Scientist: The target is a VOC domain-containing protein: MARALKINHVTLIVDNLEKAGEFYQNELGLEPLAAFRFDYPVMFFKFNDEQQLHLSEWEDTTSFRGHICVQVDDFNSIFFRMKELNVIDVKPWGKVRQLPDGAMQMFVRDPAGNLVEISSTPGGEVDPLIFKDEFYEEGLYVSNRNDFRGFRSDDATLYHK

The starting antibody Fv, numbered sequentially along each chain, is: VH: EVQLVESGGGLVQPGGSLRLSCAASGFNLSYHETHWVRQAPGQGLEWVAYIKPVYGQASYADSVKGRFTISADTSKNTAYLQMNSLRAEDTAVYYCARFDIKMSSRSKINRFAYWGQGTLVTVSS VL: DIQMTQSPSSLSASVGDRVTITCRASQSIRNRLAWYQQKPGKAPKLLIYSATNLQSGVPSRFSGSRSGTDFTLTISSLQPEDFATYYCQQVHSGWVPDTFGQGTKVEIK

Folding the sequences together gives this model.
């Protein structure tokens, strides 16, 4: 039976490639890649050998109601930098928090207003100052609950181990 | 305002070398394709090469491949065409041009709206 | 490997005449064709992009049309400033270079 294997890439629409490109390259550390010669303005970035971020510049950006999640290697540094840039958005999904599996989670806005979730690697050390920050909140998680498919909440994780 | 200014043309002997410059202002050259187009005396337009610096992408016409190298110095916002092993048939006015791409929900625009005034290269003995 | 065949190579016309210049692509390029005007000693000036779209600042007497691989530039009423050489160009088809037609010189009769 045929099946989807992985996310090959995601494409975000931006209103200024230079500004968005600087954000993903300089603030999120993505490696720029060569793109094919398209008849529309693009930039490609590498997460790893199998997954890419694509940016395409349009004069009229529409609201993206979803978001992407990117895992970062140093959540502590990225948190304080995103706070310094004032791009943390707590309204759609809440404040910065630690999930029951230990993963850290925050939501930021890129220069075009796309919502980006940022998560930690499993088992990483968390800076205690984050737990005291105004952008941090304790999450409420209910244990011993099955979802509609029969999966237990205690088995949930955002990370493949 | 967007401007492109070519320089570096002149008289050179066959087999010689010359470097042309295309100085850009009013935009960041790194994020655009800059093209070279040449026109021999009394002849039509011939595409020569392009560069898109942000990706290190370049391509060349077969007539110049292996002899010409296009490059850019993003700190100077300038593209260059290094011309080596020059031949009499390379005699031309050389123009640089910017390829414009704009997308919206209502339109796609792909065009060469901005050209320099050209610089003359003469290859003769 | 896309060849642009432009015709005629030259024509003579009077002010007020309707002028038609054609360009044929050797294979489909959809609407990816531009028209330029060039006067002696000057850089080419973009007239039409995407086969039919008038560039900003270009008079409405200029128009472009497409039928399959055949493209037409029309000047509805020739003016004194329209005596020039006109070029078509296929613009962007992936890996192939952007190529120009041979040009059409429009001269005063």
């Amino acid at each position: 039976m045929a099946r989807a294997l992985k996310i090959n890439h995601v494409t975000l629409i931006v209103d200024n490639l230079e500004k968005a490109g600087e954000f993903y390259q300089n603030e999120l550390g993505l490696e720029p890649l060569a793109a094919f010669r398209f008849d529309y303005p693009v930039m490609f970035f590498k997460f790893n050998d199998e997954q890419q971020l694509h940016l395409s510049e349009w004069e009229d950006t529409t609201s993206f109601r979803g978001h992407i999640c990117v895992q970062v290697d140093d959540f502590n540094s990225i948190f304080f930098r995103m706070k310094e840039l004032n791009v943390i958005d707590v309204k759609p999904w809440g404040k910065v928090r630690q999930l029951p599996d230990g993963a850290m989670q925050m939501f930021v806005r890129d220069p075009a207003g796309n919502l980006v979730e940022i998560s930690s690697t499993p088992g990483g050390e968390v800076d205690p100052l984050i737990f005291k920050d105004e952008f941090y909140e304790e999450g409420l998680y209910v244990s011993n609950r099955n979802d509609f498919r029969g999966f237990r909440s205690d088995d949930a994780t955002l990370y493949h181990k | 305002e967007v401007q492109l200014v070519e320089s570096g043309g002149g008289l050179v002997q066959p087999g010689g070398s010359l470097r042309l410059s295309c100085a850009a202002s009013g935009f960041n050259l790194s994020y655009h394709e800059t093209h070279w187009v040449r026109q021999a005396p009394g002849q039509g337009l011939e595409w020569v090469a392009y560069i898109k610096p942000v990706y290190g992408q370049a391509s060349y016409a077969d007539s110049v491949k292996g002899r010409f190298t296009i490059s850019a110095d993003t700190s100077k916002n300038t593209a260059y065409l290094q011309m080596n092993s020059l031949r009499a048939e390379d005699t031309a006015v050389y123009y640089c041009a910017r390829f414009d791409i704009k997308m919206s929900s209502r339109s796609k625009i792909n065009r060469f709206a901005y050209w320099g005034q050209g610089t003359l290269v003469t290859v003769s003995s | 490997d896309i060849q642009m065949t432009q015709s005629p190579s030259s024509l003579s016309a009077s002010v007020g005449d309707r002028v038609t210049i054609t360009c044929r692509a050797s294979q489909s390029i959809r609407n990816r064709l531009a028209w330029y005007q060039q006067k002696p000693g000057k850089a080419p000036k973009l007239l039409i992009y995407s086969a039919t779209n008038l560039q900003s600042g270009v008079p409405s007497r200029f128009s472009g049309s497409r039928s399959g691989t055949d493209f037409t530039l029309t000047i509805s009423s020739l003016q004194p400033e329209d005596f020039a050489t006109y070029y078509c160009q296929q613009v962007h088809s992936g890996w192939v270079p952007d190529t120009f037609g041979q040009g059409t010189k429009v001269e005063i009769k």

Colleague: All the structures and binding outcomes here are computed, not measured, and may be mistaken.

Scientist: What does heavy Tyr50→Glu + Ser104→Leu do? Tyr50 rests against target Arg37, while Ser104 only grazes target Trp58, Glu59 and Asp60.

Colleague: It underperforms the start in silico and has no reliable pose. Glutamate might seem a natural partner for arginine, but the aromatic ring may matter more, though either mutation could be responsible.

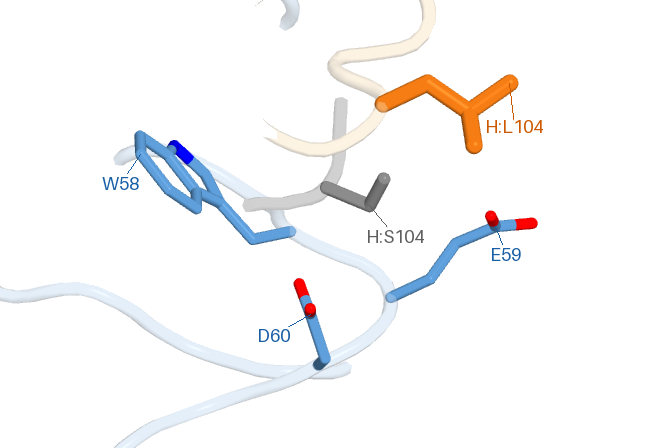
Heavy Ser104→Leu is overlaid on the earlier pose near target Trp58, Glu59 and Asp60, with the old side chain gray, the new orange and the target blue. Dashes in these pictures mark polar contacts in a single prediction; the text goes by what most predictions agree on, which may be fewer bonds.

Scientist: And heavy Ile101→Asp + heavy Ser104→Ala + light Arg32→Lys? Ile101 lies against target Asp39, Tyr40 and Pro41, and Arg32 forms a salt bridge with that aspartate.

Colleague: The calculation disfavors it, so the start remains the working design. No dependable structure emerges, but a carboxylate at heavy 101 would plausibly repel target Asp39 and suit the neighboring rings poorly.

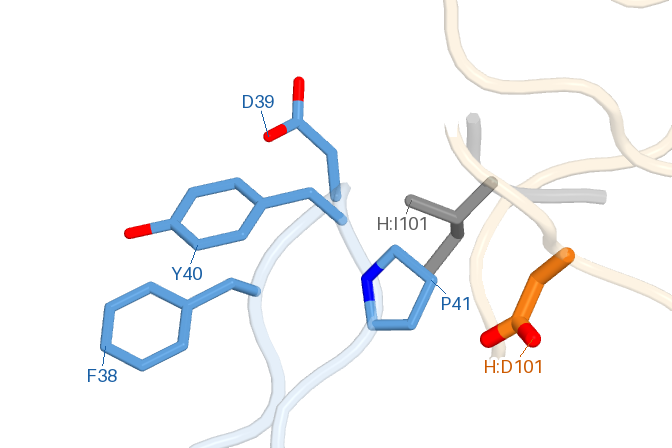
Heavy Ile101→Asp is shown with target Asp39, Tyr40 and Pro41.

Scientist: What about heavy Tyr55→Asp + Gly56→Arg? Tyr55 covers target Ala34, Ala35 and Met43 and hydrogen-bonds to the backbone of Val42 and Met43. Gly56 has no steady partner.

Colleague: This pair outperforms the start in silico and becomes the working design. Heavy Asp55 makes a backbone-to-backbone hydrogen bond with target Ala35, and heavy Arg56 leans on target Ala34. Heavy Tyr31 also reaches target Leu17, and heavy Val54 meets target Met43. The loop may settle better along the target's backbone, though neither mutation can be credited alone.

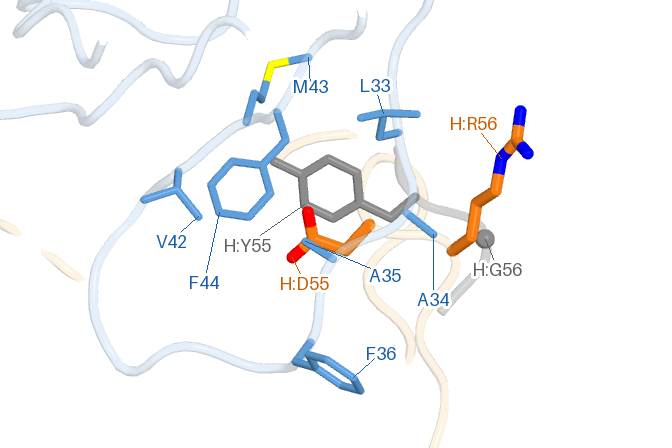
Heavy Tyr55→Asp + Gly56→Arg appear beside target Ala34, Ala35 and Met43.

Scientist: Take heavy Phe99→Leu + Ser105→Met. Phe99 hardly reaches target Arg37, and Ser105 hydrogen-bonds to target Asp60.

Colleague: The calculation finds little difference, so neither is kept. Heavy Leu99 stays peripheral, while heavy Met105 keeps its backbone bond to target Asp60 and adds contact with Trp58. Heavy Ile101 and light His92 lose interactions with target Asp39, perhaps cancelling the gain.

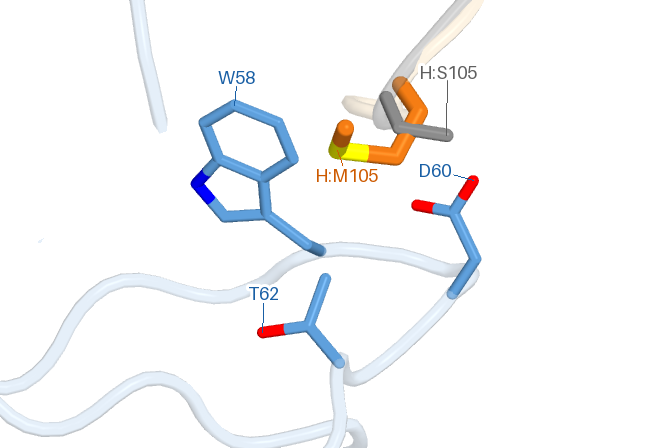
Heavy Ser105→Met is drawn with target Trp58, Asp60 and Thr62.

Scientist: How does heavy Tyr31→Asn + Asp55→Glu fare? Tyr31 touches target Leu17, Glu18 and Met43, and Asp55 sits on target Ala35.

Colleague: It underperforms badly in silico, with no convincing placement. Losing the ring probably costs packing, and the longer acid may fit poorly beside backbone carbonyls.

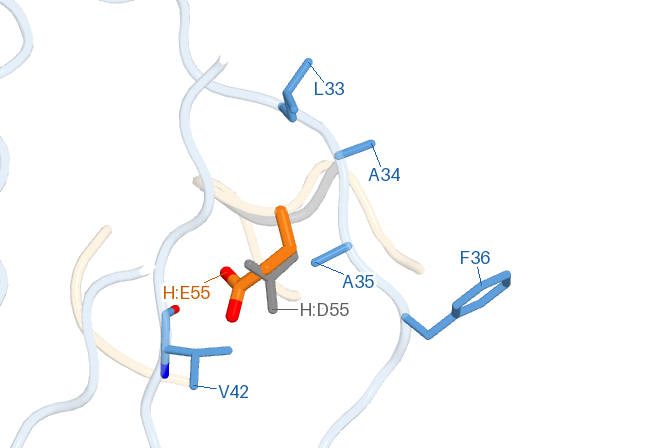
Heavy Asp55→Glu is overlaid on the earlier pose near target Leu33, Ala34 and Ala35.

Scientist: Consider heavy Tyr31→Gly + Ile101→Arg + Ser104→Thr. These face target Glu18 and Met43, the Asp39–Pro41 loop and, loosely, Trp58–Asp60, respectively.

Colleague: The calculation strongly disfavors that design and cannot settle on a pose. Arginine could in principle pair with target Asp39, but stripping nonpolar surface from two contact sites likely outweighs that.

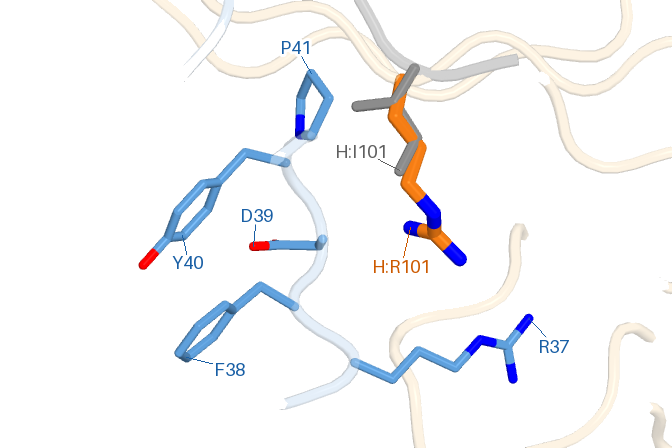
Heavy Ile101→Arg appears with target Arg37 through Pro41.

Scientist: And heavy Val54→Leu + Lys102→Gly + Lys108→Asp? Val54 touches target Met43, Lys102 lies along target Glu59, and Lys108 salt-bridges to target Asp39.

Colleague: It underperforms by a wide margin in silico, leaving no trustworthy contacts to read. I suspect charge, since two lysines disappear from an acidic surface and a new acid may face target Asp39.

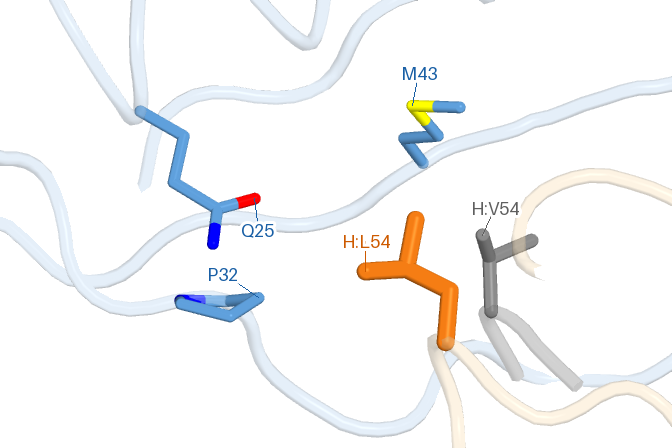
Heavy Val54→Leu is shown near target Gln25, Pro32 and Met43.

Scientist: What happens with heavy Tyr50→Thr + Met103→Gly? Tyr50 flanks target Arg37. Met103 nestles among target Tyr40, Pro41 and Trp58 and pairs its backbone with that of Glu59.

Colleague: This is heavily disfavored by the calculation, and its pose is uncertain. Both mutations remove packing surface, and glycine may also loosen the loop that presents the backbone bond.

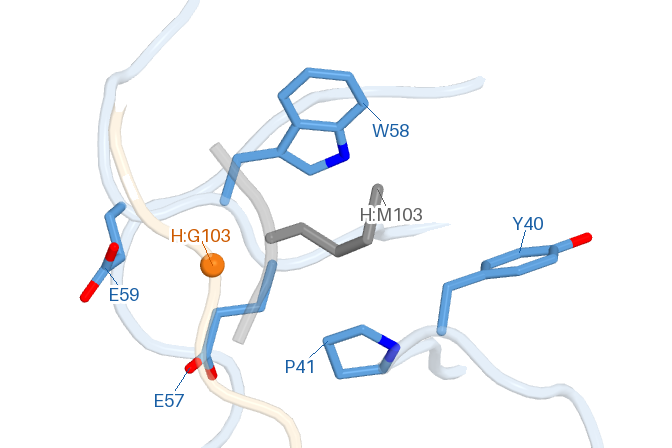
Heavy Met103→Gly is overlaid on the earlier pose near target Tyr40, Pro41 and Trp58.

Scientist: How about heavy His32→Tyr + Ile101→Met? His32 has no consistent target contact, and Ile101 sits on target Asp39, Tyr40 and Pro41.

Colleague: The calculation favors it, and both mutations join the working design. Heavy Met101 keeps the same partners, and heavy Tyr32 still has none. Heavy Asn110 gains a bond to target Asp39's backbone, while heavy Met103 leaves target Pro41. Flexible methionine may fit better, but the contacts do not clearly explain the gain.

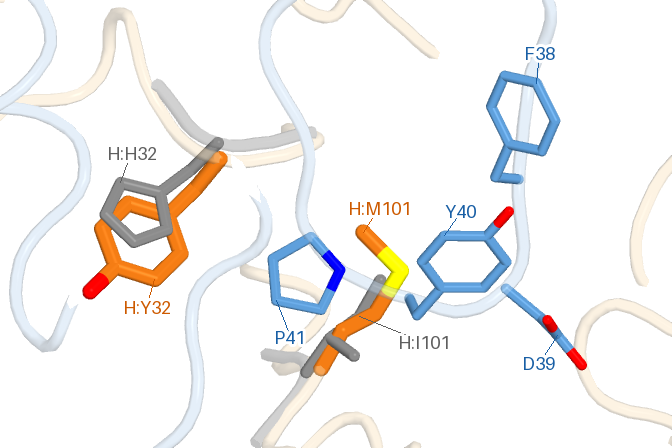
Heavy Ile101→Met + His32→Tyr are drawn with target Phe38 through Pro41.

Scientist: And heavy Tyr31→Asn + Ser105→Asp? Tyr31 still covers target Leu17, Glu18 and Met43, and Ser105 bonds to target Asp60.

Colleague: That underperforms the working design in silico. Heavy Asn31 only skims target Glu18 and Met43. Heavy Asp105 keeps the backbone bond but puts its negative charge beside target Asp60, and heavy Glu33, Val54 and Arg56 lose contacts. Lost packing and repulsion probably both contribute.

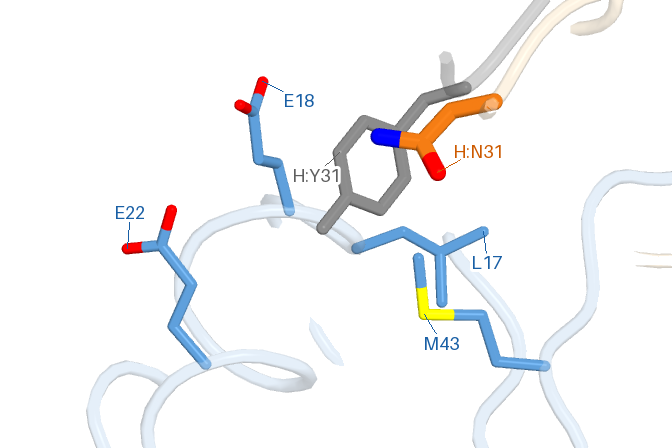
Heavy Tyr31→Asn appears beside target Leu17, Glu18, Glu22 and Met43.

Scientist: Suppose it is heavy Tyr31→Asn + Ser105→Arg + Arg106→Trp, where Arg106 just brushes target Asp60.

Colleague: The calculation disfavors it sharply and gives no reliable pose. Offering target Asp60 an opposite charge does not rescue a design lacking the ring at heavy 31, and the added bulk might hurt too.

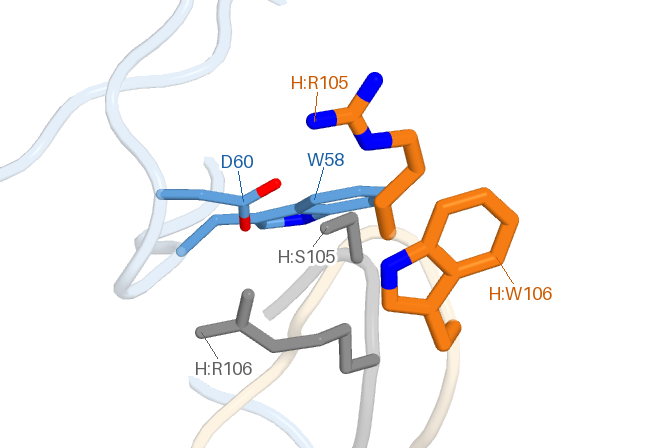
Heavy Ser105→Arg + Arg106→Trp are shown with target Trp58 and Asp60.

Scientist: What of heavy Tyr50→Glu + heavy Met103→Leu + light Arg32→Pro? The original side chains meet target Arg37, Trp58 and Asp39, respectively.

Colleague: In silico it underperforms severely, with no well-defined complex. Proline removes a salt bridge and may distort the light-chain loop, though the lost ring or the branched leucine could also be costly.

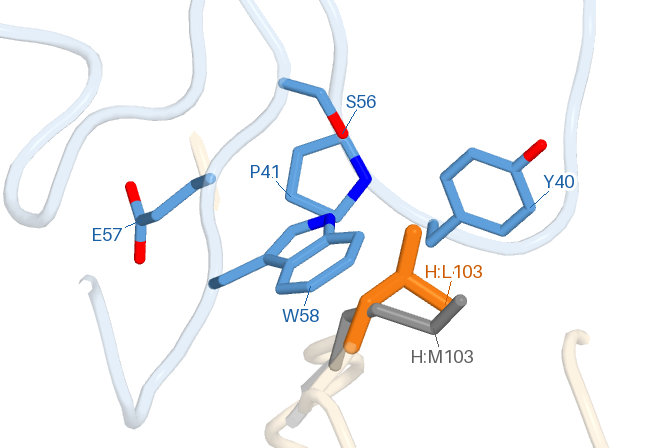
Heavy Met103→Leu is drawn near target Tyr40, Pro41 and Trp58.

Scientist: Take heavy Ser30→Tyr + Tyr31→Trp + Lys108→Val. Ser30 has no regular partner, Tyr31 lies on target Leu17, Glu18 and Met43, and Lys108 pairs with target Asp39.

Colleague: It outperforms the working design in silico and replaces it. Heavy Trp31 spreads over the target helix at Glu18, Gly21, Glu22 and Gln25, reaches Met43 and Phe45, and hydrogen-bonds to Glu22. Target Gly21, lacking a side chain, probably leaves room for the larger ring. Heavy Tyr30 and Tyr32 bond to target Gln25 and Glu18, respectively. Heavy Val108 trades the salt bridge for contact with target Tyr40, so that bridge seems dispensable here. The gain belongs to the set as a whole.

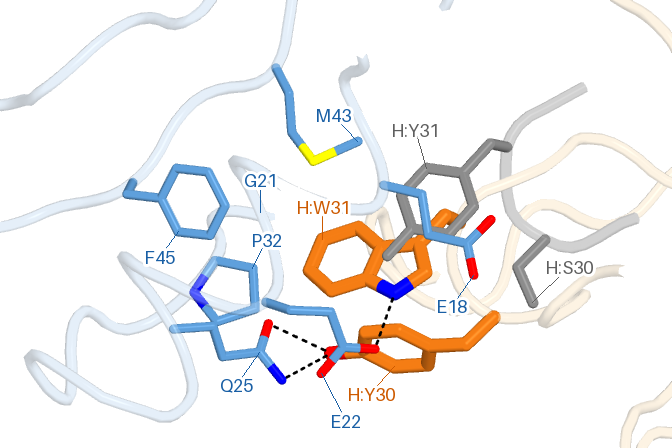
Heavy Tyr31→Trp + Ser30→Tyr appear with target Glu18, Gly21, Glu22, Gln25, Met43 and Phe45.

Scientist: And heavy Asp55→Gln + light Arg30→Asp? Asp55 now only grazes target Leu33, Ala34, Ala35 and Met43, while Arg30 salt-bridges to target Asp39.

Colleague: Favored by the calculation, both are carried forward. Heavy Gln55 hydrogen-bonds to the backbone of target Leu33, Ala35 and Phe44 and rests against Ala35, Met43 and Phe44. Light Asp30 has no lasting contact, while heavy Gln57 and Ser104 gain some. An amide can both donate and accept hydrogen bonds, which likely suits exposed backbone, although its effect is not isolated.

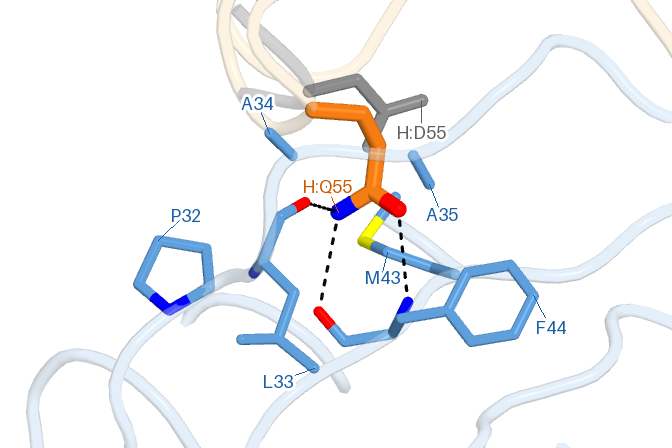
Heavy Asp55→Gln is shown among target Leu33, Ala35, Met43 and Phe44.

Scientist: What does heavy Met101→Phe + light Gly94→Arg do? Met101 contacts target Tyr40 and Pro41, and Gly94 scarcely reaches target Arg37 and Asp39.

Colleague: It comes out about level in silico, so the working design stands. Heavy Phe101 touches target Asp39, Tyr40 and Pro41, and light Arg94 salt-bridges to that aspartate, but heavy Val108 loses target Pro41. The new charge pair may barely repay the cost of shedding water.

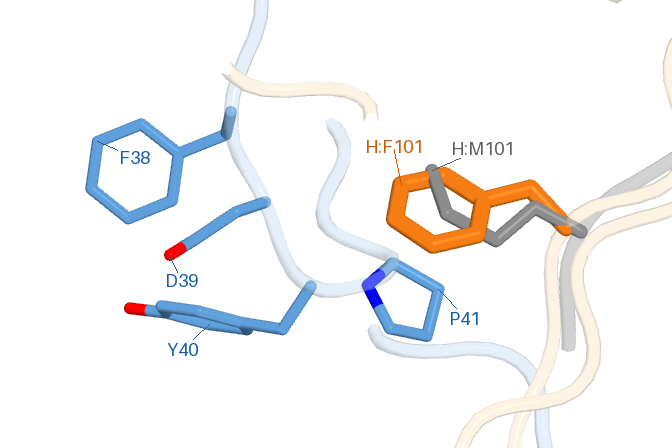
Heavy Met101→Phe is drawn beside target Phe38 through Pro41.

Scientist: Which design is best overall?

Colleague: The one with heavy Ser30→Tyr + Tyr31→Trp + His32→Tyr + Tyr55→Gln + Gly56→Arg + Ile101→Met + Lys108→Val and light Arg30→Asp. It far outperforms the start in silico, with a confidently predicted interface: VH: EVQLVESGGGLVQPGGSLRLSCAASGFNLYWYETHWVRQAPGQGLEWVAYIKPVQRQASYADSVKGRFTISADTSKNTAYLQMNSLRAEDTAVYYCARFDMKMSSRSVINRFAYWGQGTLVTVSS VL: DIQMTQSPSSLSASVGDRVTITCRASQSIDNRLAWYQQKPGKAPKLLIYSATNLQSGVPSRFSGSRSGTDFTLTISSLQPEDFATYYCQQVHSGWVPDTFGQGTKVEIK

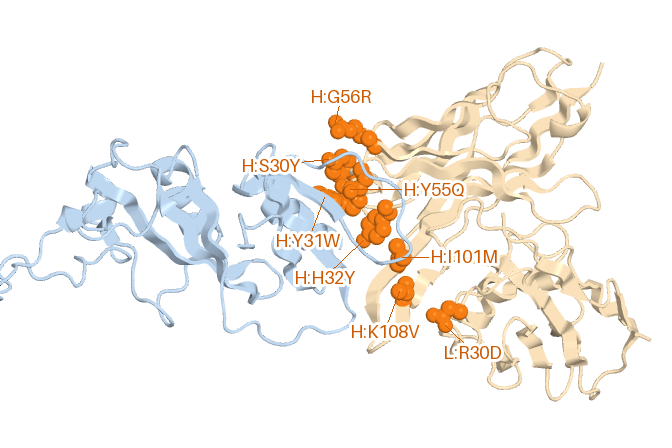
The whole final complex shows the target in pale blue and the binder in pale orange, with side chains that differ from the start as orange spheres.

Scientist: So what does this target want from a binder?

Colleague: The mutations come in groups, so individual preferences are inferences. The predictions favor hydrogen-bonding aromatics at heavy 30 to 32 against the target helix, particularly a large ring at 31. They favor glutamine at heavy 55 for the backbone of target Leu33, Ala35 and Phe44, and nonpolar side chains such as methionine at heavy 101 and 103 for target Tyr40, Pro41 and Trp58. The best design also keeps heavy Tyr50, heavy Glu33 and light Asp98 around target Arg37, light Arg32 at target Asp39, and heavy Lys102 near target Glu57 and Glu59.

They disfavor designs that shrink heavy 31, 50 or 103, put a charge at heavy 101, or place acids at heavy 105 or 108 beside target Asp60 or Asp39. Close packing and backbone hydrogen bonds appear to do more for predicted binding than extra salt bridges to target Asp39.